Mutating a nanobody against a CDC27 family protein

The target is a CDC27 family protein from Aureimonas sp. AU40, or possibly one domain of it.

Target sequence: APREKVKVRQVGKRGGGGRDKLLAQAQSQFDAGDYNSALATLDQHEKTHGHNRGAEILKGWTNLKMSRYSEARAIFKAEDKRGSSRDTRFGIGATFNSQYNSWR

Starting nanobody sequence: QVQLVESGGGLVQPGRSLRLSCAASGYFFRYLTSAWYRQAPGKQRELVASIKTNGKANYADSVKGRFTISRDNGKNTVYLQMNSLKPEDTAVYYCNVEFAPYWGQGTQVTVSS

Structure prediction before any mutation:
């Protein structure tokens, strides 16, 4: 069956390969459903390179996939406070909707 | 306000094709499983096809071999290519992403001889 592959394009990469590699690794782990490994890789990225908005967004979705509603919500709210966007607002809403559905 | 917006429906004869599109602002399709559902009058909404973040697709038995789900992360758009359409494919088609708290208006597909 045909399927569209997601291609990761390297944009703006300039000698920062370590951080880029960890983010790409975390994304690949998330895509495979390996959420615990994704979180470990994201923790390593933060310890090595500090705060990264894309990493936090991925961390939020990872926690939500694991049904960690409060932790996912806190992550999205923190990023929303740093700069509100459709991704952060949708993430916050998703944590409430998913938690509500878990009570059915 | 941004919504999931379905388009591409219409009235077609059996055996013809249609391509549905689902667009939204943001890149949340990147992080979440996307899906097409359909609802015929008087029936419950049913899953038609889904596509995971790794590109793996699943299909309802009634559409396997005829429908293809795909996505374009650059355009933040999910597609449903519908070939060999049958009258029983007549429905309103909706896109959704996992955890989304809302549905769009959908796009009507009518297959009539």
């Amino acid at each position: 069956a045909p399927r569209e592959k997601v291609k990761v394009r390297q944009v703006g990469k300039r000698g920062g390969g370590g951080r880029d590699k960890l983010l790409a690794q975390a994304q690949s782990q998330f895509d495979a459903g390996d959420y615990n490994s994704a979180l470990a890789t994201l923790d390593q990225h933060e310890k090595t390179h500090g705060h990264n908005r894309g990493a936090e967004i991925l961390k939020g979705w990872t926690n939500l996939k694991m049904s960690r509603y409060s932790e996912a919500r806190a992550i999205f709210k923190a990023e929303d406070k740093r700069g509100s966007s459709r991704d952060t607002r949708f993430g916050i809403g998703a944590t409430f909707n998913s938690q509500y559905n878990s009570w059915r | 306000q941004v919504q999931l917006v379905e388009s591409g429906g219409g009235l077609v004869q059996p055996g013809r094709s249609l391509r549905l599109s689902c667009a939204a602002s943001g890149y949340f399709f990147r992080y979440l499983t996307s899906a097409w559902y359909r609802q015929a009058p008087g029936k419950q909404r049913e899953l038609v096809a889904s596509i995971k973040t790794n590109g793996k697709a699943n299909y309802a038995d009634s559409v396997k071999g005829r429908f293809t789900i795909s996505r374009d992360n650059g355009k933040n758009t999910v597609y449903l290519q519908m070939n060999s359409l049958k009258p029983e494919d007549t429905a309103v088609y909706y896109c959704n992403v996992e955890f989304a708290p809302y549905w769009g208006q959908g796009t009507q597909v009518t297959v009539s001889s």

Every structure and outcome here is a computed prediction, with no binding experiment behind it.

1. Q: With the starting nanobody as our template, what do F28→V and Y31→W do together in CDR1? A: The pair is predicted to be neutral, so the template stays. The smaller valine still rests against target F90, as F28 did. Tryptophan keeps the tyrosine's contacts with target I57, L58 and W61, trades target F30 for G54, and adds a hydrogen bond to target D87. Elsewhere, the backbone of binder N54 gains a hydrogen bond to target D31, while binder L32 and V97 leave target F90. Gains and losses may roughly cancel.

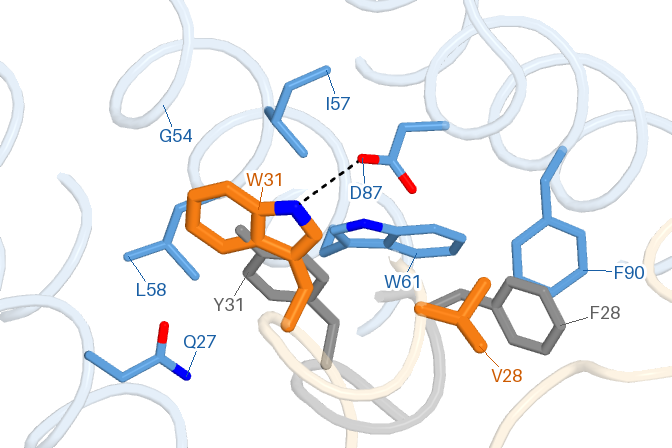
F28→V and Y31→W, with old side chains in gray, new ones in orange, and target residues, including W61, D87 and F90, in blue. Here and below, any dashes link polar atoms that lie close in one sampled model; the description keeps to bonds found in a majority of the models.

2. Q: What about T53→M, in the binder's CDR2? A: Computed binding stays about level, and the mutation is not kept. Threonine makes a hydrogen bond to target D31, whereas methionine, having no hydroxyl, simply lies against it. New contacts may compensate: binder Q1 and N54 form hydrogen bonds with target R86 and D31, respectively, and binder Y27 meets target D87.

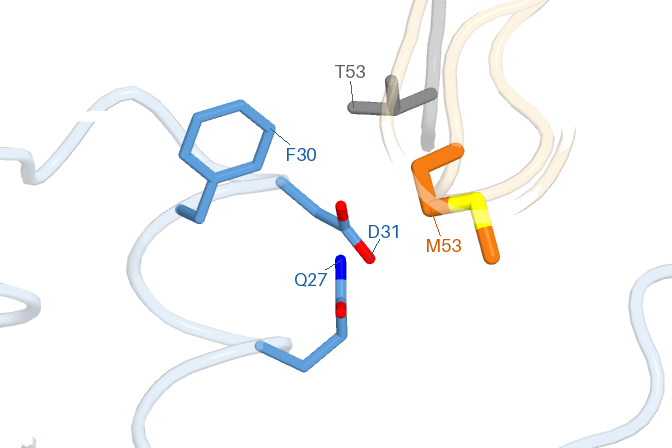
T53→M beside target Q27, F30 and D31.

3. Q: How does A100→G in the binder's CDR3 fare? A: Predicted affinity is essentially unchanged, and alanine stays. Its methyl group sits against target F90, which glycine only grazes. That small hydrophobic contact apparently contributes little.

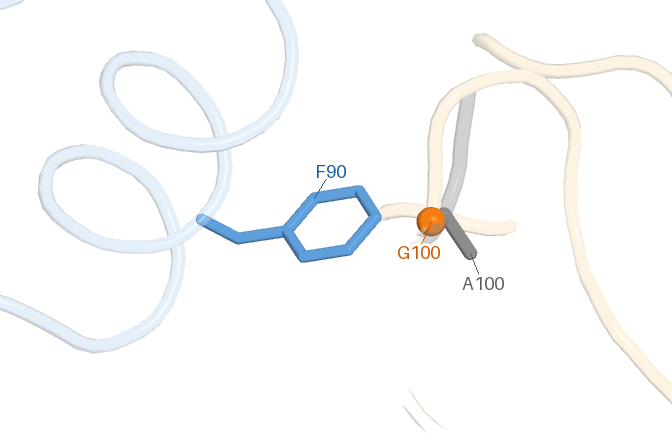
A100→G beside target F90.

4. Q: What happens when Y31→V in CDR1 is combined with P101→Y in CDR3? A: Predicted affinity increases, and this mutant becomes the template. Where binder Y31 spreads across target F30, I57, L58 and W61, the compact valine leans on W61 and bonds to target Q27 through its backbone. Binder Y101 contacts target N97, as the proline did. The pose shifts, bringing binder Y27 against target I57 and binder L32 against target F30. A smaller residue at 31 may let the loop settle differently, but neither mutation can be credited alone.

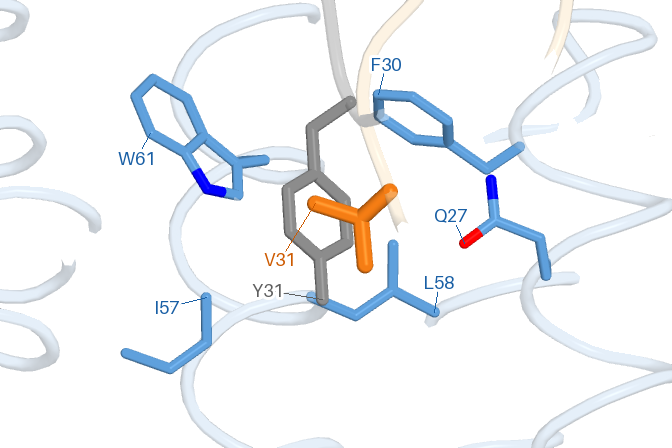
Y31→V among target Q27, F30, I57, L58 and W61.

5. Q: What would you expect from G26→N in the binder's CDR1? A: The mutant underperforms in silico and is set aside. Both glycine and asparagine only brush target D87. Binder Y27 gains packing against that aspartate, but binder L32 loses contact with target F90. Glycine allows backbone shapes that other residues find costly, so the effect may be transmitted through the loop.

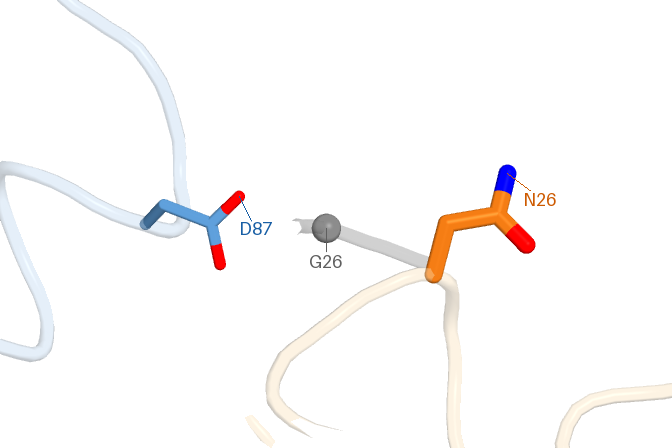
G26→N beside target D87.

6. Q: And L32→I, further along CDR1? A: Computed binding goes down sharply, so leucine stays. It contacts three target aromatics, F30, W61 and F90, and isoleucine reaches only the last two. The pose shifts: binder F99 gains target A94, but binder V31 loses its hydrogen bond to target Q27, and binder K52 loses both its bond and its packing with target D31. Since the two side chains are isomers, shape is the likely issue, with isoleucine branching closer to the backbone.

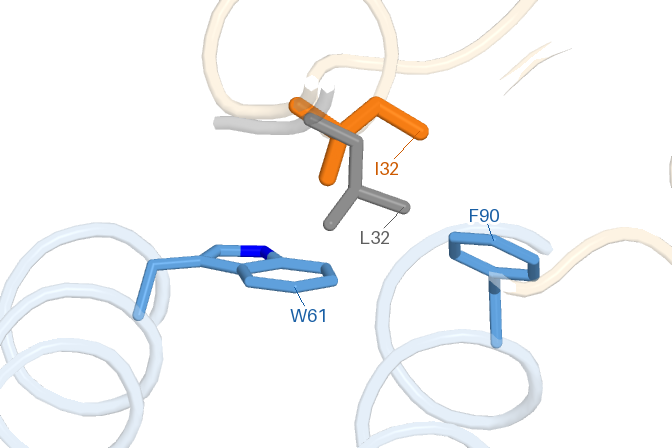
L32→I near target W61 and F90, with the old binder laid onto the new pose.

7. Q: How does the template respond to F28→K in CDR1? A: The mutation is predicted to be strongly deleterious and is dropped. In the template, the phenylalanine ring lies against target F90 while its backbone bonds to target D87. The mutant cannot be placed reliably, so its contacts are unknown. Valine is tolerated here in mutant 1, suggesting that target F90 accepts different hydrophobic partners but is poorly matched by a charged one.

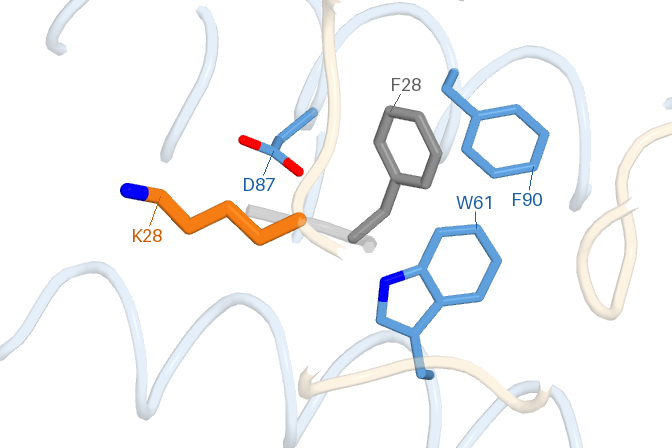
F28→K, laid onto the template's pose, near target W61, D87 and F90.

8. Q: What does E98→L do in the binder's CDR3? A: Predicted affinity decreases steeply, and glutamate is retained. Binder E98 forms a salt bridge with target K65, which uncharged leucine cannot reproduce. The mutant has no dependable pose to inspect, but loss of that charge pairing is a plausible cause.

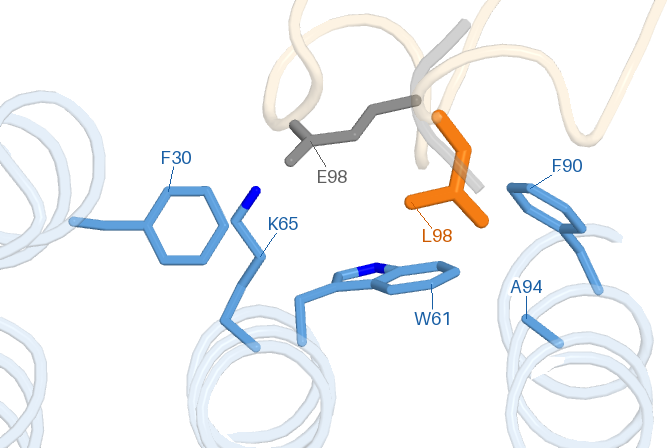
E98→L, laid onto the template's pose, near target W61, K65 and F90.

9. Q: Suppose we pair V31→P in CDR1 with F99→L in CDR3? A: This is predicted to impair binding severely, and the template stands. Binder V31 normally touches target W61 and makes a backbone hydrogen bond to target Q27, while binder F99 lies against target W61, L64 and K65. Proline restricts the backbone and removes its amide hydrogen, and leucine offers less surface than an aromatic ring. Either could matter, and no trustworthy pose is available to show what changes.

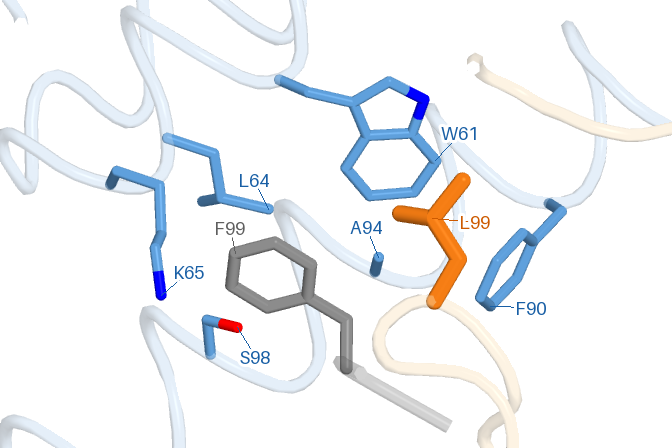
F99→L, laid onto the template's pose, near target W61, L64 and K65.

10. Q: What if F99→L comes with L32→Y in CDR1? A: This mutant underperforms the template by a wide margin in silico and is discarded. Binder L32 and F99 both contact target W61, so two partners of one ring change at once. Tyrosine may be too bulky or polar for leucine's place among the target's aromatics. However, the mutant's placement is uncertain, and F99→L, shared with mutant 9, could account for both results.

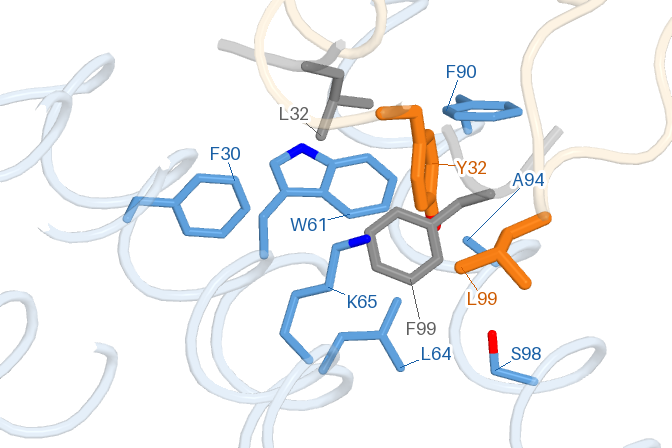
L32→Y and F99→L among target F30, W61, L64, K65 and F90.

11. Q: How about L32→F in CDR1 together with E98→K in CDR3? A: Computed binding falls far below the template's, and neither mutation is kept. No reliable pose emerges, so we must reason from the old contacts. Lysine puts a positive charge where glutamate paired with the positive target K65, and phenylalanine may crowd target F30, W61 and F90. Mutant 8 suggests that losing the glutamate could be enough, leaving the phenylalanine's own effect unresolved.

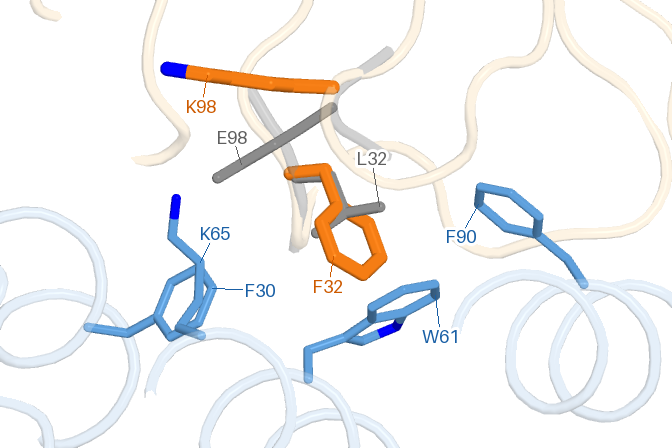
L32→F and E98→K, laid onto the template's pose, near target F30, W61, K65 and F90.

12. Q: What comes of V31→T in CDR1 plus F99→E in CDR3? A: The pair is predicted to be highly deleterious and is left behind. Threonine resembles valine in shape but brings a hydroxyl to the contact with target W61. Glutamate replaces a ring that rests on target W61, L64 and K65. Although it could in principle pair with that lysine, burying a charge among hydrophobic neighbours is costly. Added polarity may be the trouble at either site, but the mutant's pose is too uncertain to tell.

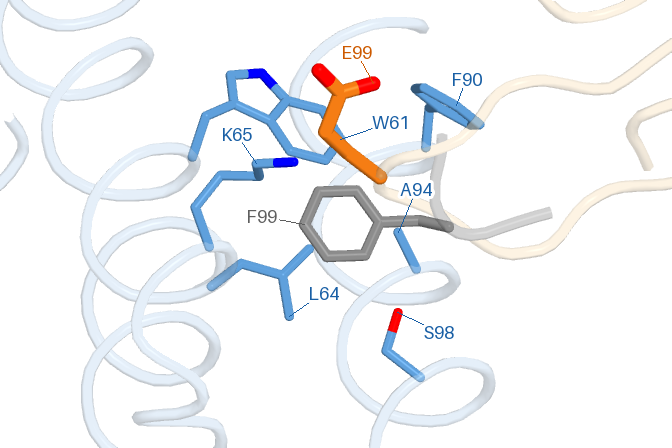
F99→E among target W61, L64, K65, F90, A94 and S98.

13. Q: Back in the binder's CDR2, what does N54→V do? A: It is predicted to be neutral, and asparagine stays. The template's asparagine hardly reaches target D31, whereas valine packs against it and adds a backbone hydrogen bond. Meanwhile, binder T53 loses its hydrogen bonds to target Q27 and D31, and binder L32 leaves target F90. The local gain seems to be offset by these losses.

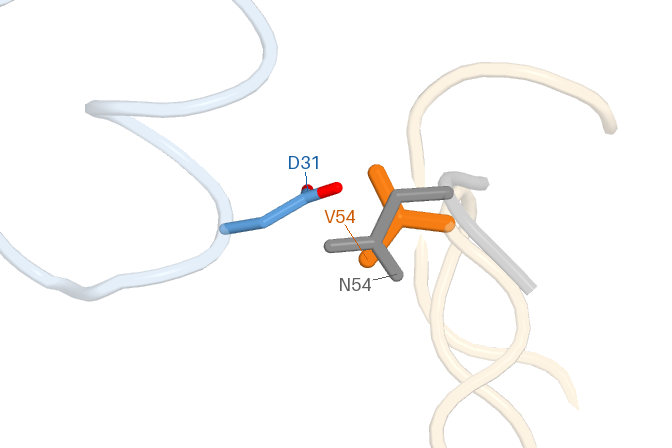
N54→V beside target D31.

14. Q: What happens when N54→A in CDR2 accompanies L32→I in CDR1? A: Predicted affinity decreases, so the template is unchanged. Alanine, like asparagine, only skims target D31. Isoleucine again misses target F30, and the links from binder V31 to target Q27 and from binder K52 to target D31 disappear, as in mutant 6. That repetition points toward L32→I. The setback is smaller this time, perhaps because binder Y27 gains a hydrogen bond to target Q27 and binder V31 reaches target F30.

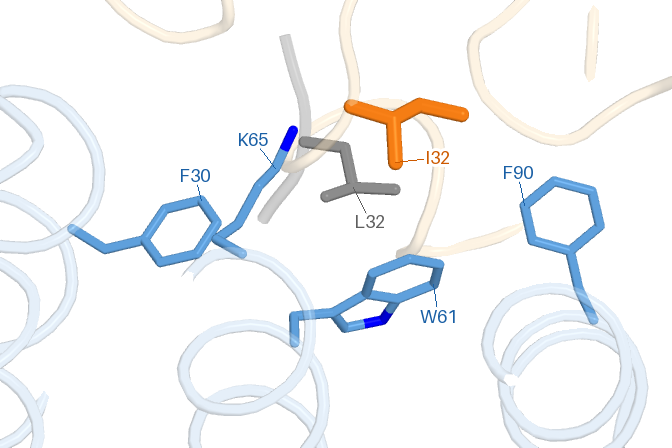
L32→I among target F30, W61, K65 and F90.

15. Q: And N54→H in CDR2, on its own? A: Computed binding holds about steady, and the mutation is not adopted. Histidine makes fuller contact with target D31 than asparagine does, while binder L32 loses target F90. Taken with the valine result, this suggests that binder position 54 accepts quite different side chains.

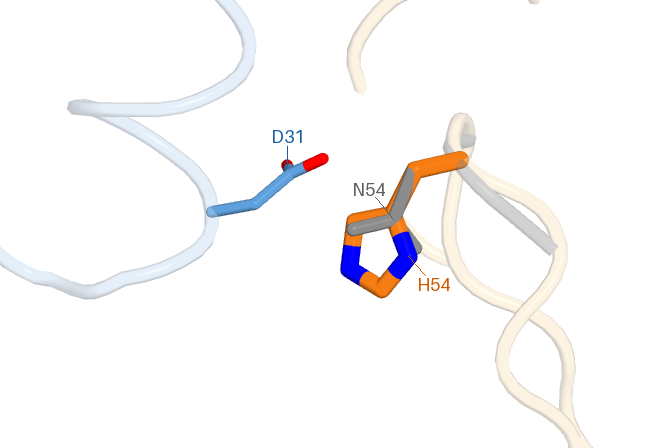
N54→H beside target D31.

16. Q: What do you predict for G26→S in CDR1? A: The mutation is predicted to impair binding, and glycine remains. Serine makes only glancing contact with target R86 and D87, much as glycine does with the latter. The changes lie further along the loop: binder Y27 loses target I57 and its backbone bond to target D87, and binder L32 loses target F30. Both replacements at 26 disturb other CDR1 contacts, supporting the idea that glycine helps the loop take its shape.

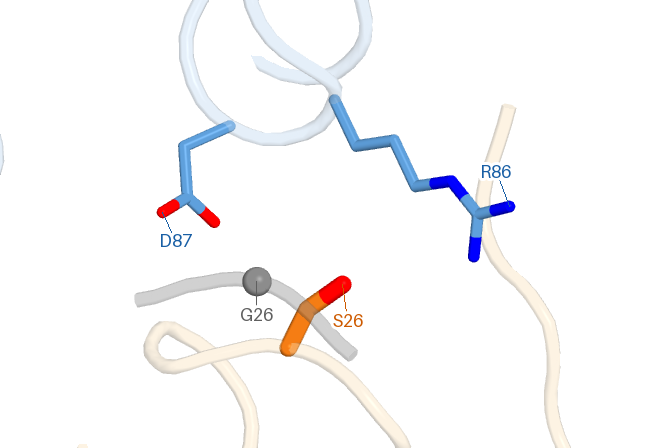
G26→S beside target R86 and D87.

17. Q: What is the effect of T53→G in the binder's CDR2? A: Computed binding goes up, and this mutant becomes the template. Threonine packs against target Q27 and hydrogen-bonds to both it and target D31, whereas glycine bonds to D31 through its backbone. Neighbouring binder N54 now bonds to target D31 through both backbone and side chain, and binder V31 gains target F30. Binder K52 gives up its hydrogen bond to target D31, and binder A100 leaves target F90. Since methionine here is neutral on the starting template, the benefit may come from glycine's small size and flexibility, letting the loop fit around the aspartate.

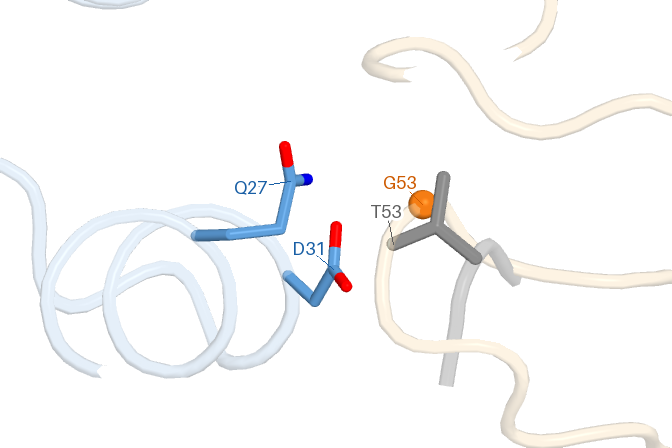
T53→G beside target Q27 and D31.

18. Q: How does V31→K in the binder's CDR1 compare with this template? A: Predicted affinity decreases greatly, and valine is kept. Lysine preserves the backbone bond to target Q27 but exchanges target F30 and W61 for L58. Binder K52 regains its hydrogen bond to target D31, apparently to little effect. As tyrosine, tryptophan and valine all contact target W61 from this position, the likely cost is replacing that packing with a flexible, charged side chain.

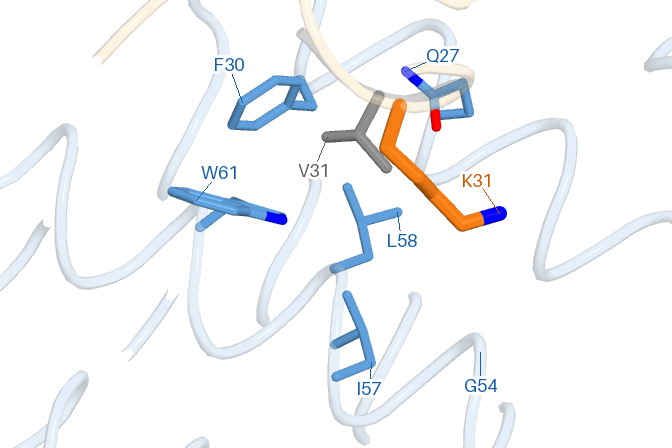
V31→K among target Q27, F30, L58 and W61.

The best design overall is mutant 17, which carries Y31→V, T53→G and P101→Y. It far outperforms the starting nanobody in silico, and its interface is predicted with moderate confidence.

Final nanobody sequence: QVQLVESGGGLVQPGRSLRLSCAASGYFFRVLTSAWYRQAPGKQRELVASIKGNGKANYADSVKGRFTISRDNGKNTVYLQMNSLKPEDTAVYYCNVEFAYYWGQGTQVTVSS

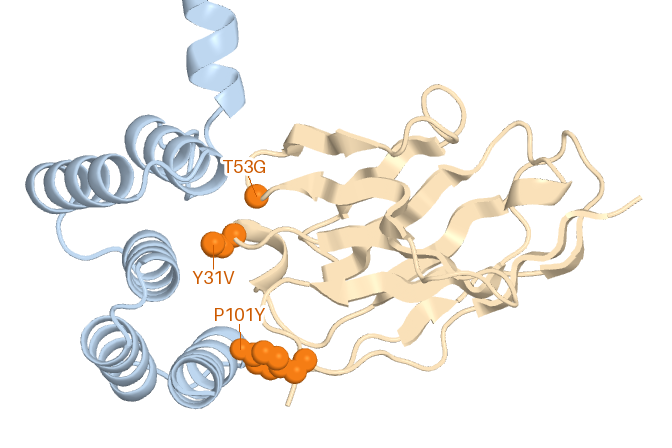
The whole final complex, with the target in pale blue, the binder in pale orange, and side chains that differ from the start as orange spheres.

So what does this target want from a binder? The predictions favor hydrophobic side chains against target F30, W61 and F90, supplied by binder F28, V31, L32 and F99, with framework V2 also touching target F90. Leucine is preferred to its isomer at 32, while the case for phenylalanine at 99 rests on double mutants. Beside this patch, they favor glutamate at binder 98 to pair with target K65.

Among the polar contacts, the predictions favor glycine at binder 53, where CDR2 bonds to target D31, and at binder 26, next to the CDR1 backbone that bonds to target D87. Binder S25 bonds to target R86, and binder Y101 touches target N97 and bonds to target S98, though neither is tested alone. Binder positions 54 and 100 appear more forgiving.

The predictions argue against lysine at binder 28 or 31, isoleucine at 32, a side chain at 26, and removing or reversing the charge at 98. They also suggest caution with aromatic rings at 32, proline or threonine at 31, and leucine or glutamate at 99, all of which are tried only in pairs.